The starting design is a nanobody modelled against a transcriptional regulator of the BlaI/MecI/CopY family from Gammaproteobacteria, possibly just one domain of it.

Target sequence: MQLTNPELEILKLLWKEQPLTAKEIHTQLSGTVNWSYSSTRKTLERMGEKKLVSISLQENKNIYATKVSKVATLAKFAQDFAKRVLEIDGPIPAAMFTGSQILEKEEVEELEQLLNNAKRKKQSQ

Starting nanobody: EVQLVESGGGLVQTGDSLRLSCAASGSPISRYTLAWFRQAPGKQRELVARVSKSGKTYYADFAKVRFTISRDTAKQTVYLQMSSLRPEDTAVYYCAVYGQSGAYWGQGTQVTVSS

Backbone model:
């Protein structure tokens, strides 16, 4: 199941600070994507159907939180990009993650281990 | 990932105070938003309070004056201090963590407030 770019942007907001209302999400997105509020709500509804976010009620308003792991989701993106776009079949270099604004050092280490452990298990067979 | 165990519930009288505790194990709680929810018989589960990773708090309207959420990241524990308890506060109280893969819930602790 693939994420669209808007879906990923919403997840990046929620991984940083969650839960959020649709209005809070829309306000933070307006600097990144050029959408109507209606588009933001429709995207969030679809993300709920895809099990990407959970939806709860907070005093008459829906609030949204993630249902997918940040590190695992980003690892899948990195693996797909490296393999399909860059045609890399070896280990993904650590420099790929340098300067990230969304990953903490512990998360970068975890991400690298996920990517490298998958390659080592495959090679040792 | 994160396991949660609530404690501190019980039977109390109107006007009493009660402190709920939620012990966490697994991942450090400083990485997550922490919350208390409650569910009365026959009603839907509702948010009581939450505290974000940065320490910002939110309270439901019924809780804003009477309840306080706090955390002790060194002890891996989140608290709900309840004061001026009323019979309508009778519910099972659940501790929750907004994890990266979804929410983790405790088993709940019963609070019963007699009139």
């Amino acid at each position: 199941m693939q994420l669209t770019n808007p879906e990923l942007e919403i997840l990046k907001l929620l991984w940083k600070e969650q839960p959020l209302t649709a209005k809070e999400i829309h306000t933070q997105l307006s600097g990144t994507v050029n959408w109507s509020y209606s588009s933001t709500r429709k995207t969030l509804e679809r993300m709920g159907e895809k099990k990407l976010v959970s939806i709860s009620l907070q005093e008459n308003k829906n609030i949204y939180a993630t249902k997918v792991s940040k590190v695992a989701t980003l690892a899948k993106f990195a693996q797909d990009f490296a393999k399909r776009v860059l045609e890399i079949d070896g280990p993904i270099p650590a420099a790929m993650f340098t300067g990230s604004q969304i990953l903490e050092k512990e998360e970068v280490e975890e991400l690298e281990q996920l990517l490298n452990n998958a390659k080592r298990k495959k090679q040792s067979q | 990932e994160v396991q949660l165990v609530e404690s501190g519930g019980g039977l109390v009288q109107t006007g009493d105070s009660l402190r709920l505790s939620c012990a966490a194990s697994g991942s450090p709680i400083s990485r997550y938003t922490l919350a208390w929810f409650r569910q009365a018989p026959g009603k839907q589960r509702e948010l009581v309070a939450r505290v974000s990773k940065s320490g910002k708090t939110y309270y439901a309207d019924f809780a804003k004056v009477r309840f306080t959420i706090s955390r002790d990241t060194a002890k891996q524990t989140v608290y709900l201090q309840m004061s001026s308890l009323r019979p309508e506060d009778t519910a099972v109280y659940y501790c929750a963590v907004y994890g990266q893969s979804g929410a983790y819930w405790g088993q709940g602790t019963q609070v019963t407030v007699s009139s």

Residues are numbered sequentially along each chain, not by an antibody scheme. All structures here are computed, and so is every verdict on whether an edit helps, hurts or leaves binding alone; nothing is measured.

The nanobody's Thr33, in CDR1, hydrogen-bonds to the target backbone at Gln18. Arg50 and Tyr58 in CDR2, with Leu47 and Asp61 in the framework, gather around the target's Gln58 and Glu59, and Arg50 also leans on its Pro19. In CDR3, Tyr98 lies against the target's Gln18, Pro19 and Ala65, while Gln100 reaches its Thr66, Val68, Lys70 and Glu107.

Each step edits the best design so far, called the template, and is compared with it.

## Step 1: Y98A

What happens when Y98A trims a CDR3 tyrosine to a methyl group? The modelled interface deteriorates. The tyrosine covers the target's Gln18, Pro19 and Ala65, and without it the nanobody has no reliable predicted placement. Aromatic rings stack well against proline, and alanine is probably too small to stand in.

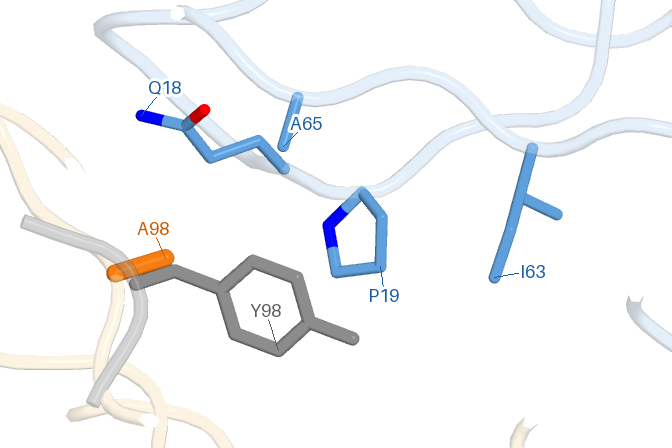
Y98A beside the target's Gln18, Pro19, Ile63 and Ala65, with the old side chain gray, the new one orange and target residues blue. Dashes in these pictures mark polar contacts in a single prediction; some don't hold up in repeat predictions, and the text doesn't count them.

## Step 2: S54Q

Does a longer polar side chain in CDR2, S54Q, make a difference? The modelled interface stays about the same. The binder's Ser54 only grazes the target's Glu17, and glutamine finds no lasting partner. Elsewhere, framework Gln44 settles against the target's Leu57, but the template keeps its serine.

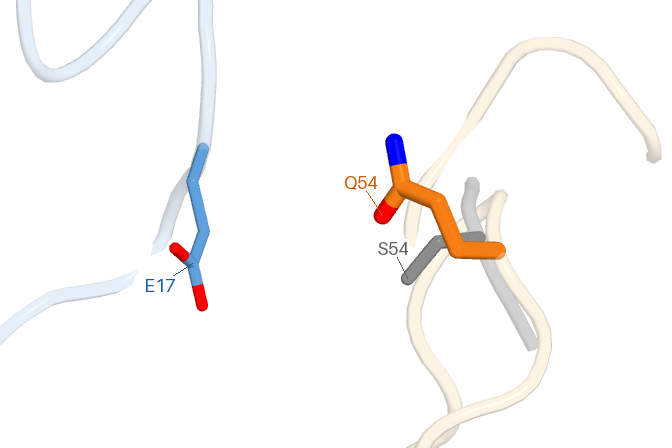
S54Q near the target's Glu17.

## Step 3: Y98N

How does the design take Y98N? The modelled interface deteriorates sharply, and the nanobody's position becomes uncertain. Asparagine can hydrogen-bond, but it is short and polar, and likely cannot replace the broad face that tyrosine presents to the target's Pro19 and Ala65.

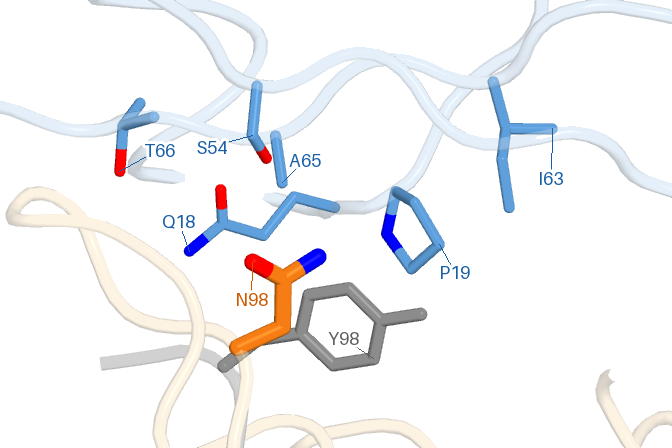
Y98N laid onto the earlier design's pose, with the target's Gln18, Pro19, Ile63 and Ala65 among the residues drawn.

## Step 4: Q100T

What comes of Q100T, further along CDR3? The modelled interface improves, and this design becomes the template. Gln100 uses its backbone to bond with the target's Thr66 and Val68, and also hydrogen-bonds to Glu107. Threonine gives these up, stays against the target's Lys70 and forms a backbone-to-backbone hydrogen bond with it. The short, branched side chain may suit this new alignment of the loop.

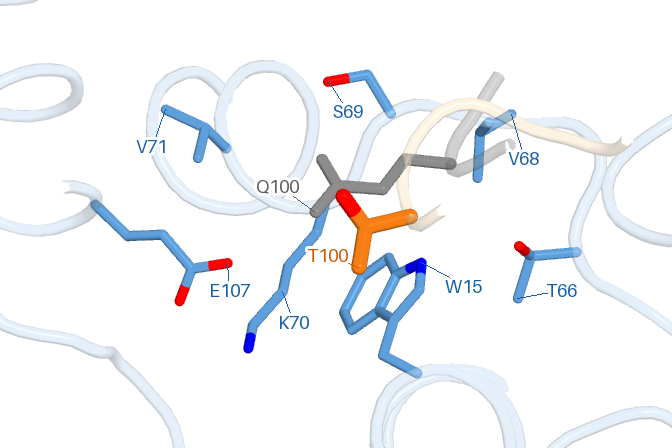
Q100T amid target residues including Trp15, Thr66, Val68, Lys70 and Glu107.

## Step 5: Y58G + Y98K

What if two tyrosines change at once, in Y58G + Y98K? The result is a large deterioration of the modelled interface, with no dependable pose. Glycine has no side chain to replace Tyr58's hydrogen bonds to the target's Gln58 and Glu59, and lysine brings a flexible, charged chain to the patch around its Pro19. Either edit could be responsible, or both.

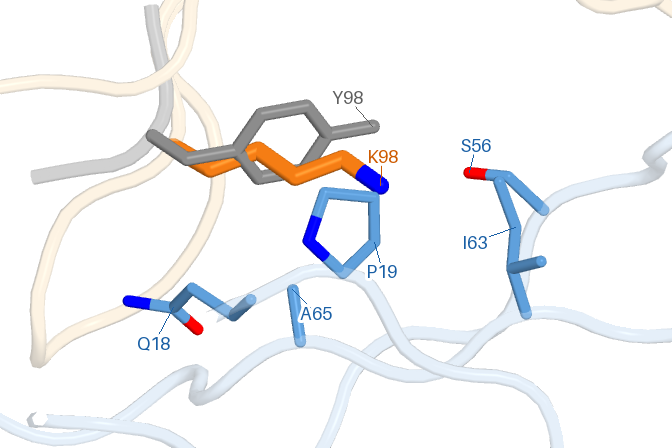
Y98K laid onto the earlier design's pose, near the target's Gln18, Pro19, Ser56, Ile63 and Ala65.

## Step 6: T33H

How does a ring in CDR1 fare, with T33H? The modelled interface deteriorates badly. In the template, Thr33 hydrogen-bonds to the target backbone at Gln18 and rests against Pro19; with histidine, the complex cannot be placed with confidence. So close to the target's main chain, there may be room only for something small.

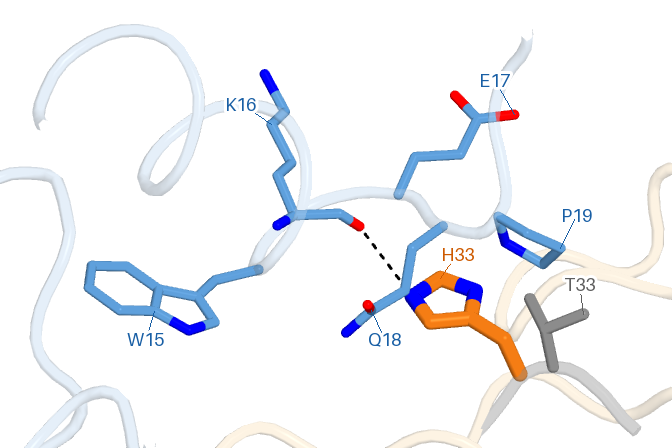
T33H beside the target's stretch from Trp15 to Pro19.

## Step 7: R50W

What does R50W do in CDR2? It makes the modelled interface much worse and leaves the pose unresolved. Arg50 lies along the target's Pro19 and hydrogen-bonds to its Gln58. Tryptophan is wide and rigid, and presumably cannot follow the same path between them.

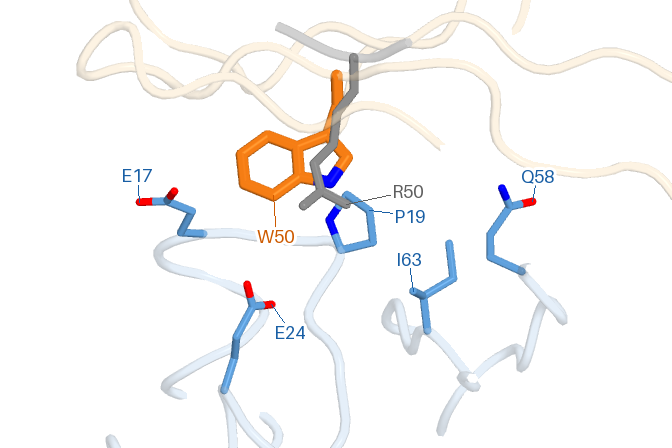
R50W among the target's Glu17, Pro19, Glu24, Gln58 and Ile63.

## Step 8: R50V

And a compact hydrophobic residue there, R50V? Again the modelled interface deteriorates steeply, with no trustworthy pose. Valine lacks arginine's reach and has no side-chain donor for the target's Gln58. Bulk alone therefore seems not to explain the tryptophan result; length, flexibility and a charged tip may all matter.

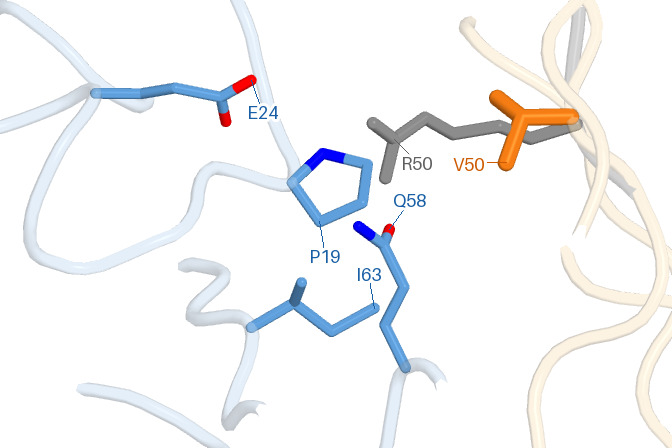
R50V laid onto the earlier design's pose, near the target's Pro19, Glu24, Gln58 and Ile63.

## Step 9: G99T

What follows when G99T gives a CDR3 glycine a side chain? The modelled interface improves greatly, and Thr99 joins the template. Both residues make the same backbone hydrogen bond to the target's Gln18, so their contacts do not explain the gain. One possibility is that threonine restricts a flexible backbone, steadying the neighbouring Tyr98 and Thr100.

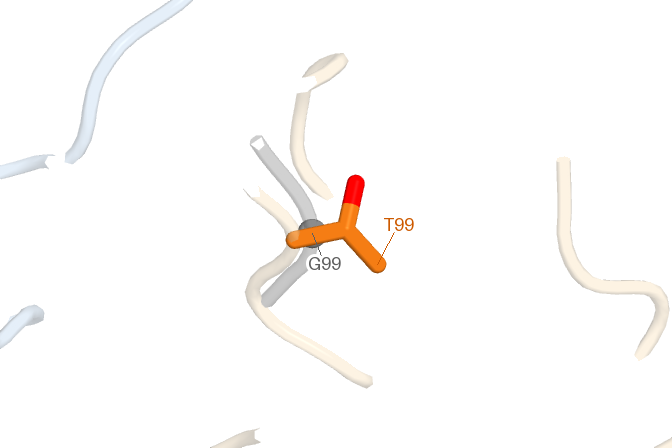
G99T, with no target residue close enough to be drawn.

## Step 10: Y59W + T99I

How do two larger, more hydrophobic side chains perform in Y59W + T99I? The modelled interface deteriorates. The binder's position 59 has no persistent target contact either way, and Ile99 keeps the backbone bond to the target's Gln18. Nearby, Ser101 settles against the target's Ser69, while Thr100 loses a contact the template has with the target's Trp15. CDR3 may have shifted a little, though neither edit can be singled out.

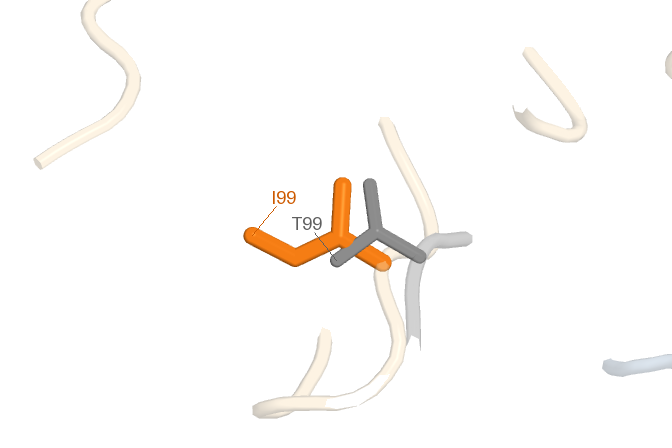
T99I, shown without target residues because none is near enough.

## Step 11: Y58R

What is the effect of a positive charge in CDR2, Y58R? The modelled interface gets worse. Tyr58 rests on the target's Gln58 and hydrogen-bonds to both it and Glu59. Arginine instead forms a salt bridge with the target's Glu24, while the binder's Arg50 gains a bond to the backbone of Pro19. The new charge pair apparently does not repay what the ring and its hydroxyl supplied.

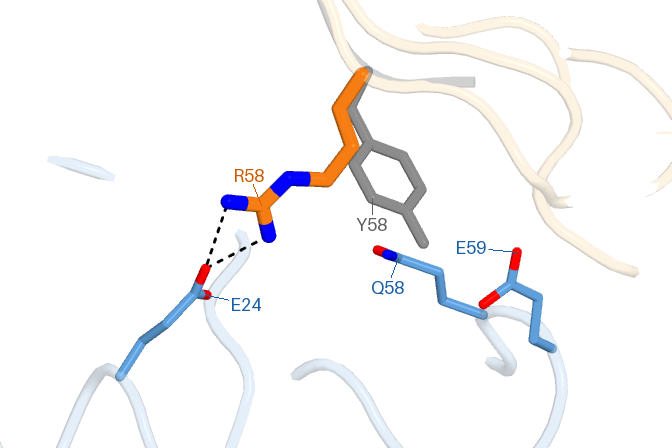
Y58R with the target's Glu24, Gln58 and Glu59.

## Step 12: R31H + A103T

Does R31H + A103T, pairing CDR1 and CDR3 edits, change anything? The modelled interface holds roughly steady, so the template stands. Neither arginine nor histidine at 31 engages the target consistently. Ala103 brushes the target's Thr66, and threonine extends this to its Ser54 and Ala65, but the contact remains faint.

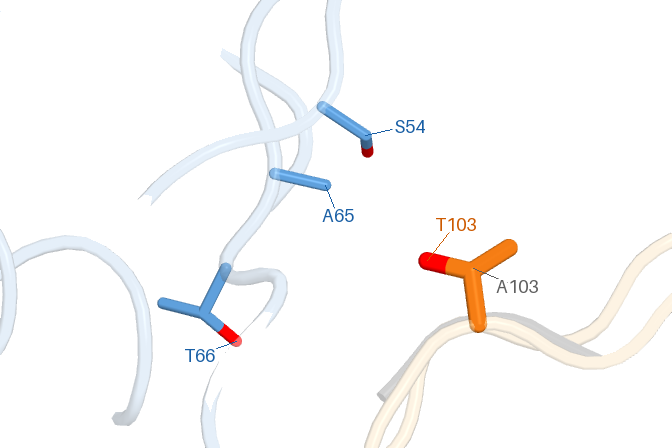
A103T near the target's Ser54, Ala65 and Thr66.

## Step 13: R31Q + Y98L

Where does R31Q + Y98L lead? To a severe deterioration of the modelled interface, and no convincing pose. Arg31 has no regular partner to lose, so suspicion falls on position 98, although that edit is not isolated. Leucine is hydrophobic but lacks the flat ring that seems to suit the target's Gln18, Pro19 and Ala65.

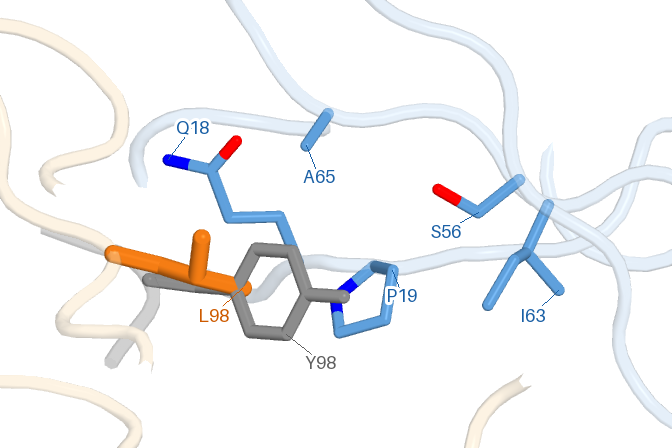
Y98L against the target's Gln18, Pro19, Ser56, Ile63 and Ala65.

## Step 14: S101R + A103E

What do two opposite charges in CDR3, S101R + A103E, bring? The modelled interface improves, and both edits are carried forward. Where Ser101 only skims the target's Ser69, arginine reaches its Glu110 and forms a salt bridge. Glu103 trades alanine's glancing contact with the target's Thr66 for a hydrogen bond to its Ser54. Both longer side chains find polar partners, but their shares of the gain cannot be separated here.

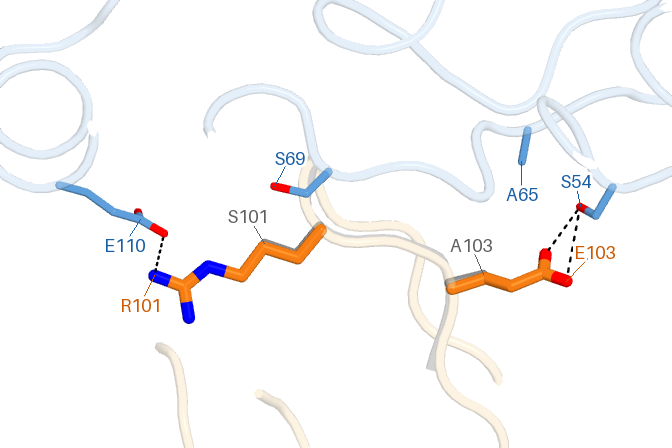
S101R + A103E with the target's Ser54, Ala65, Ser69 and Glu110.

## Step 15: R101H

What happens to the new template with R101H? The modelled interface is essentially unchanged. Histidine lies against the target's Glu110 and hydrogen-bonds to it, which appears to serve about as well as the salt bridge. Arg101 stays.

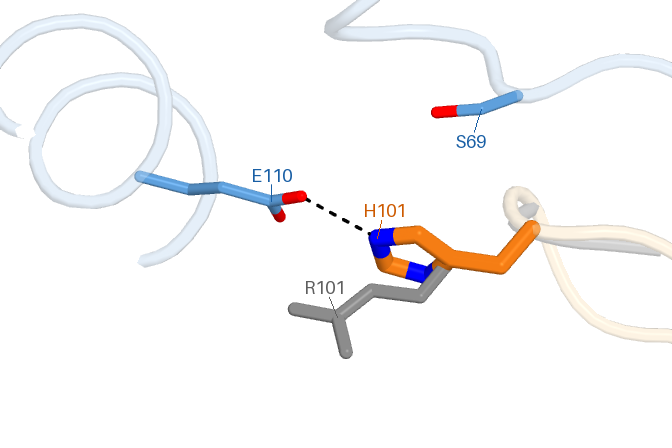
R101H beside the target's Ser69 and Glu110.

## Step 16: R50K

How does one basic residue compare with another in R50K? The modelled interface comes out about even, and the template retains arginine. Lysine still runs along the target's Pro19, and hydrogen-bonds to its backbone rather than to Gln58. Framework Phe37 and Glu46 gain contacts with the target's Ile63 and Leu57, respectively. A long, flexible, positive side chain seems to matter more than the particular bond to Gln58.

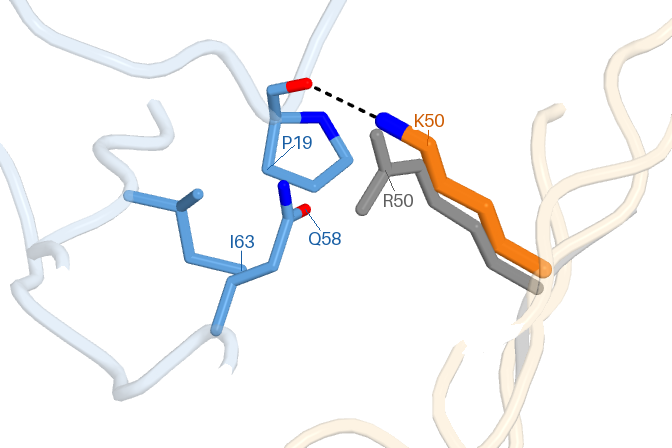
R50K among the target's Pro19, Gln58 and Ile63.

## Step 17: T33L + Y58A

What about removing two hydroxyl groups with T33L + Y58A? The modelled interface deteriorates heavily. Leu33 presses against the target's Glu17 and Gln18 but loses threonine's bond to the target backbone, and Ala58 drops out of steady contact. The binder's Arg50 leaves the target's Gln58 for a salt bridge with Glu24, and framework Phe37 and Leu47 meet the target's Ile63. These new contacts evidently fail to compensate, though the blame cannot be divided between the edits.

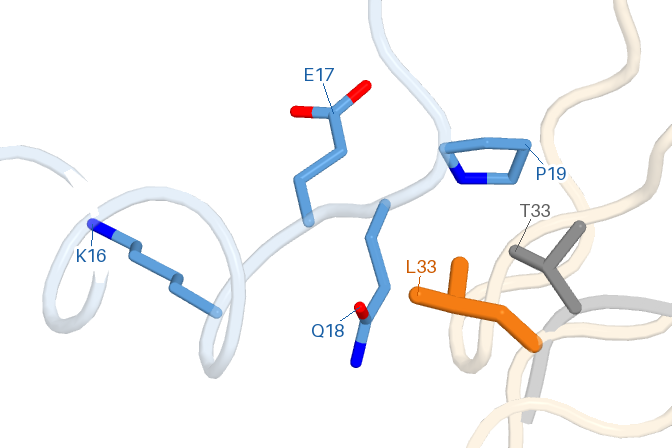
T33L beside the target's Lys16, Glu17, Gln18 and Pro19.

## Step 18: R50A

How does the complex respond to R50A? The modelled interface deteriorates by a wide margin. Alanine keeps neither of arginine's partners, the target's Pro19 and Gln58, and the nanobody shifts. Framework Gln44 and Leu47 lose their hold on the target's Leu57 and Gln58, while the binder's Ser54, Lys56 and Tyr58 find the target's Glu17, Glu24 and Pro19, respectively. The long basic side chain thus appears to help set the whole binding orientation.

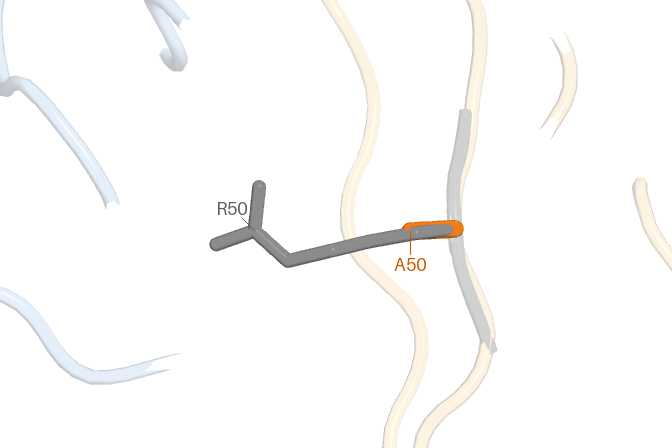
R50A, with the old binder laid onto the new pose and no target residue close enough to be drawn.

## Step 19: R101N

What does a short, neutral amide do in R101N? The modelled interface barely moves, and the template is kept. Asparagine gives up the salt bridge to the target's Glu110 and hydrogen-bonds to its Ser69 instead. That bridge therefore looks dispensable, at least when another polar contact takes its place.

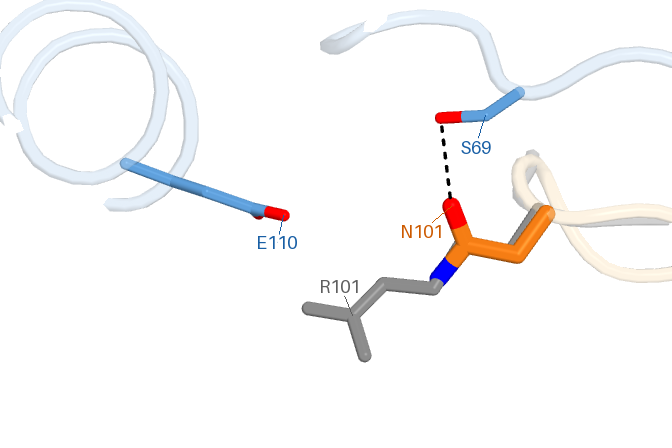
R101N near the target's Ser69 and Glu110.

## What the target asks of a binder

The best design is the template from step 14, carrying G99T + Q100T + S101R + A103E, all in CDR3. Its interface is confidently predicted and is far better in the model than the starting one.

Final nanobody: EVQLVESGGGLVQTGDSLRLSCAASGSPISRYTLAWFRQAPGKQRELVARVSKSGKTYYADFAKVRFTISRDTAKQTVYLQMSSLRPEDTAVYYCAVYTTRGEYWGQGTQVTVSS

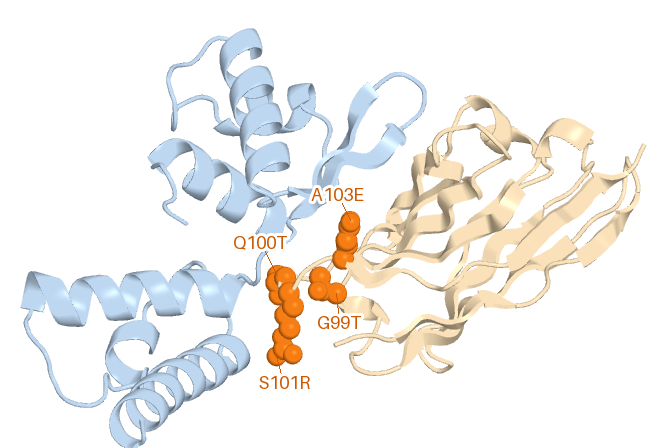
The whole final complex, with the target pale blue, the binder pale orange and side chains that differ from the start as orange spheres.

Around the target's Gln18 and Pro19, the predictions favor three binder residues: a small hydrogen-bonding threonine at 33, tyrosine's ring at 98, and a long basic side chain, arginine or lysine, at 50. They also favor tyrosine at binder position 58, facing the target's Gln58 and Glu59, while the framework lies along the target strand from Ser56 to Gln58.

In CDR3, the predictions prefer threonine at 99, possibly for loop shape, and at 100, where it meets the target's Trp15 and Lys70. Position 101 accepts varied polar residues that reach the target's Glu110 or Ser69. Glutamate at 103 pairs with the target's Ser54, though its benefit is seen only alongside S101R. Binder positions 31 and 54 seem to contribute little.

The predictions argue against larger residues at 33, short or bulky hydrophobic ones at 50, and giving up the tyrosine at 58 or 98. They also counsel against trading the established contacts for a salt bridge to the target's Glu24, since each variant that gains one has a poorer modelled interface.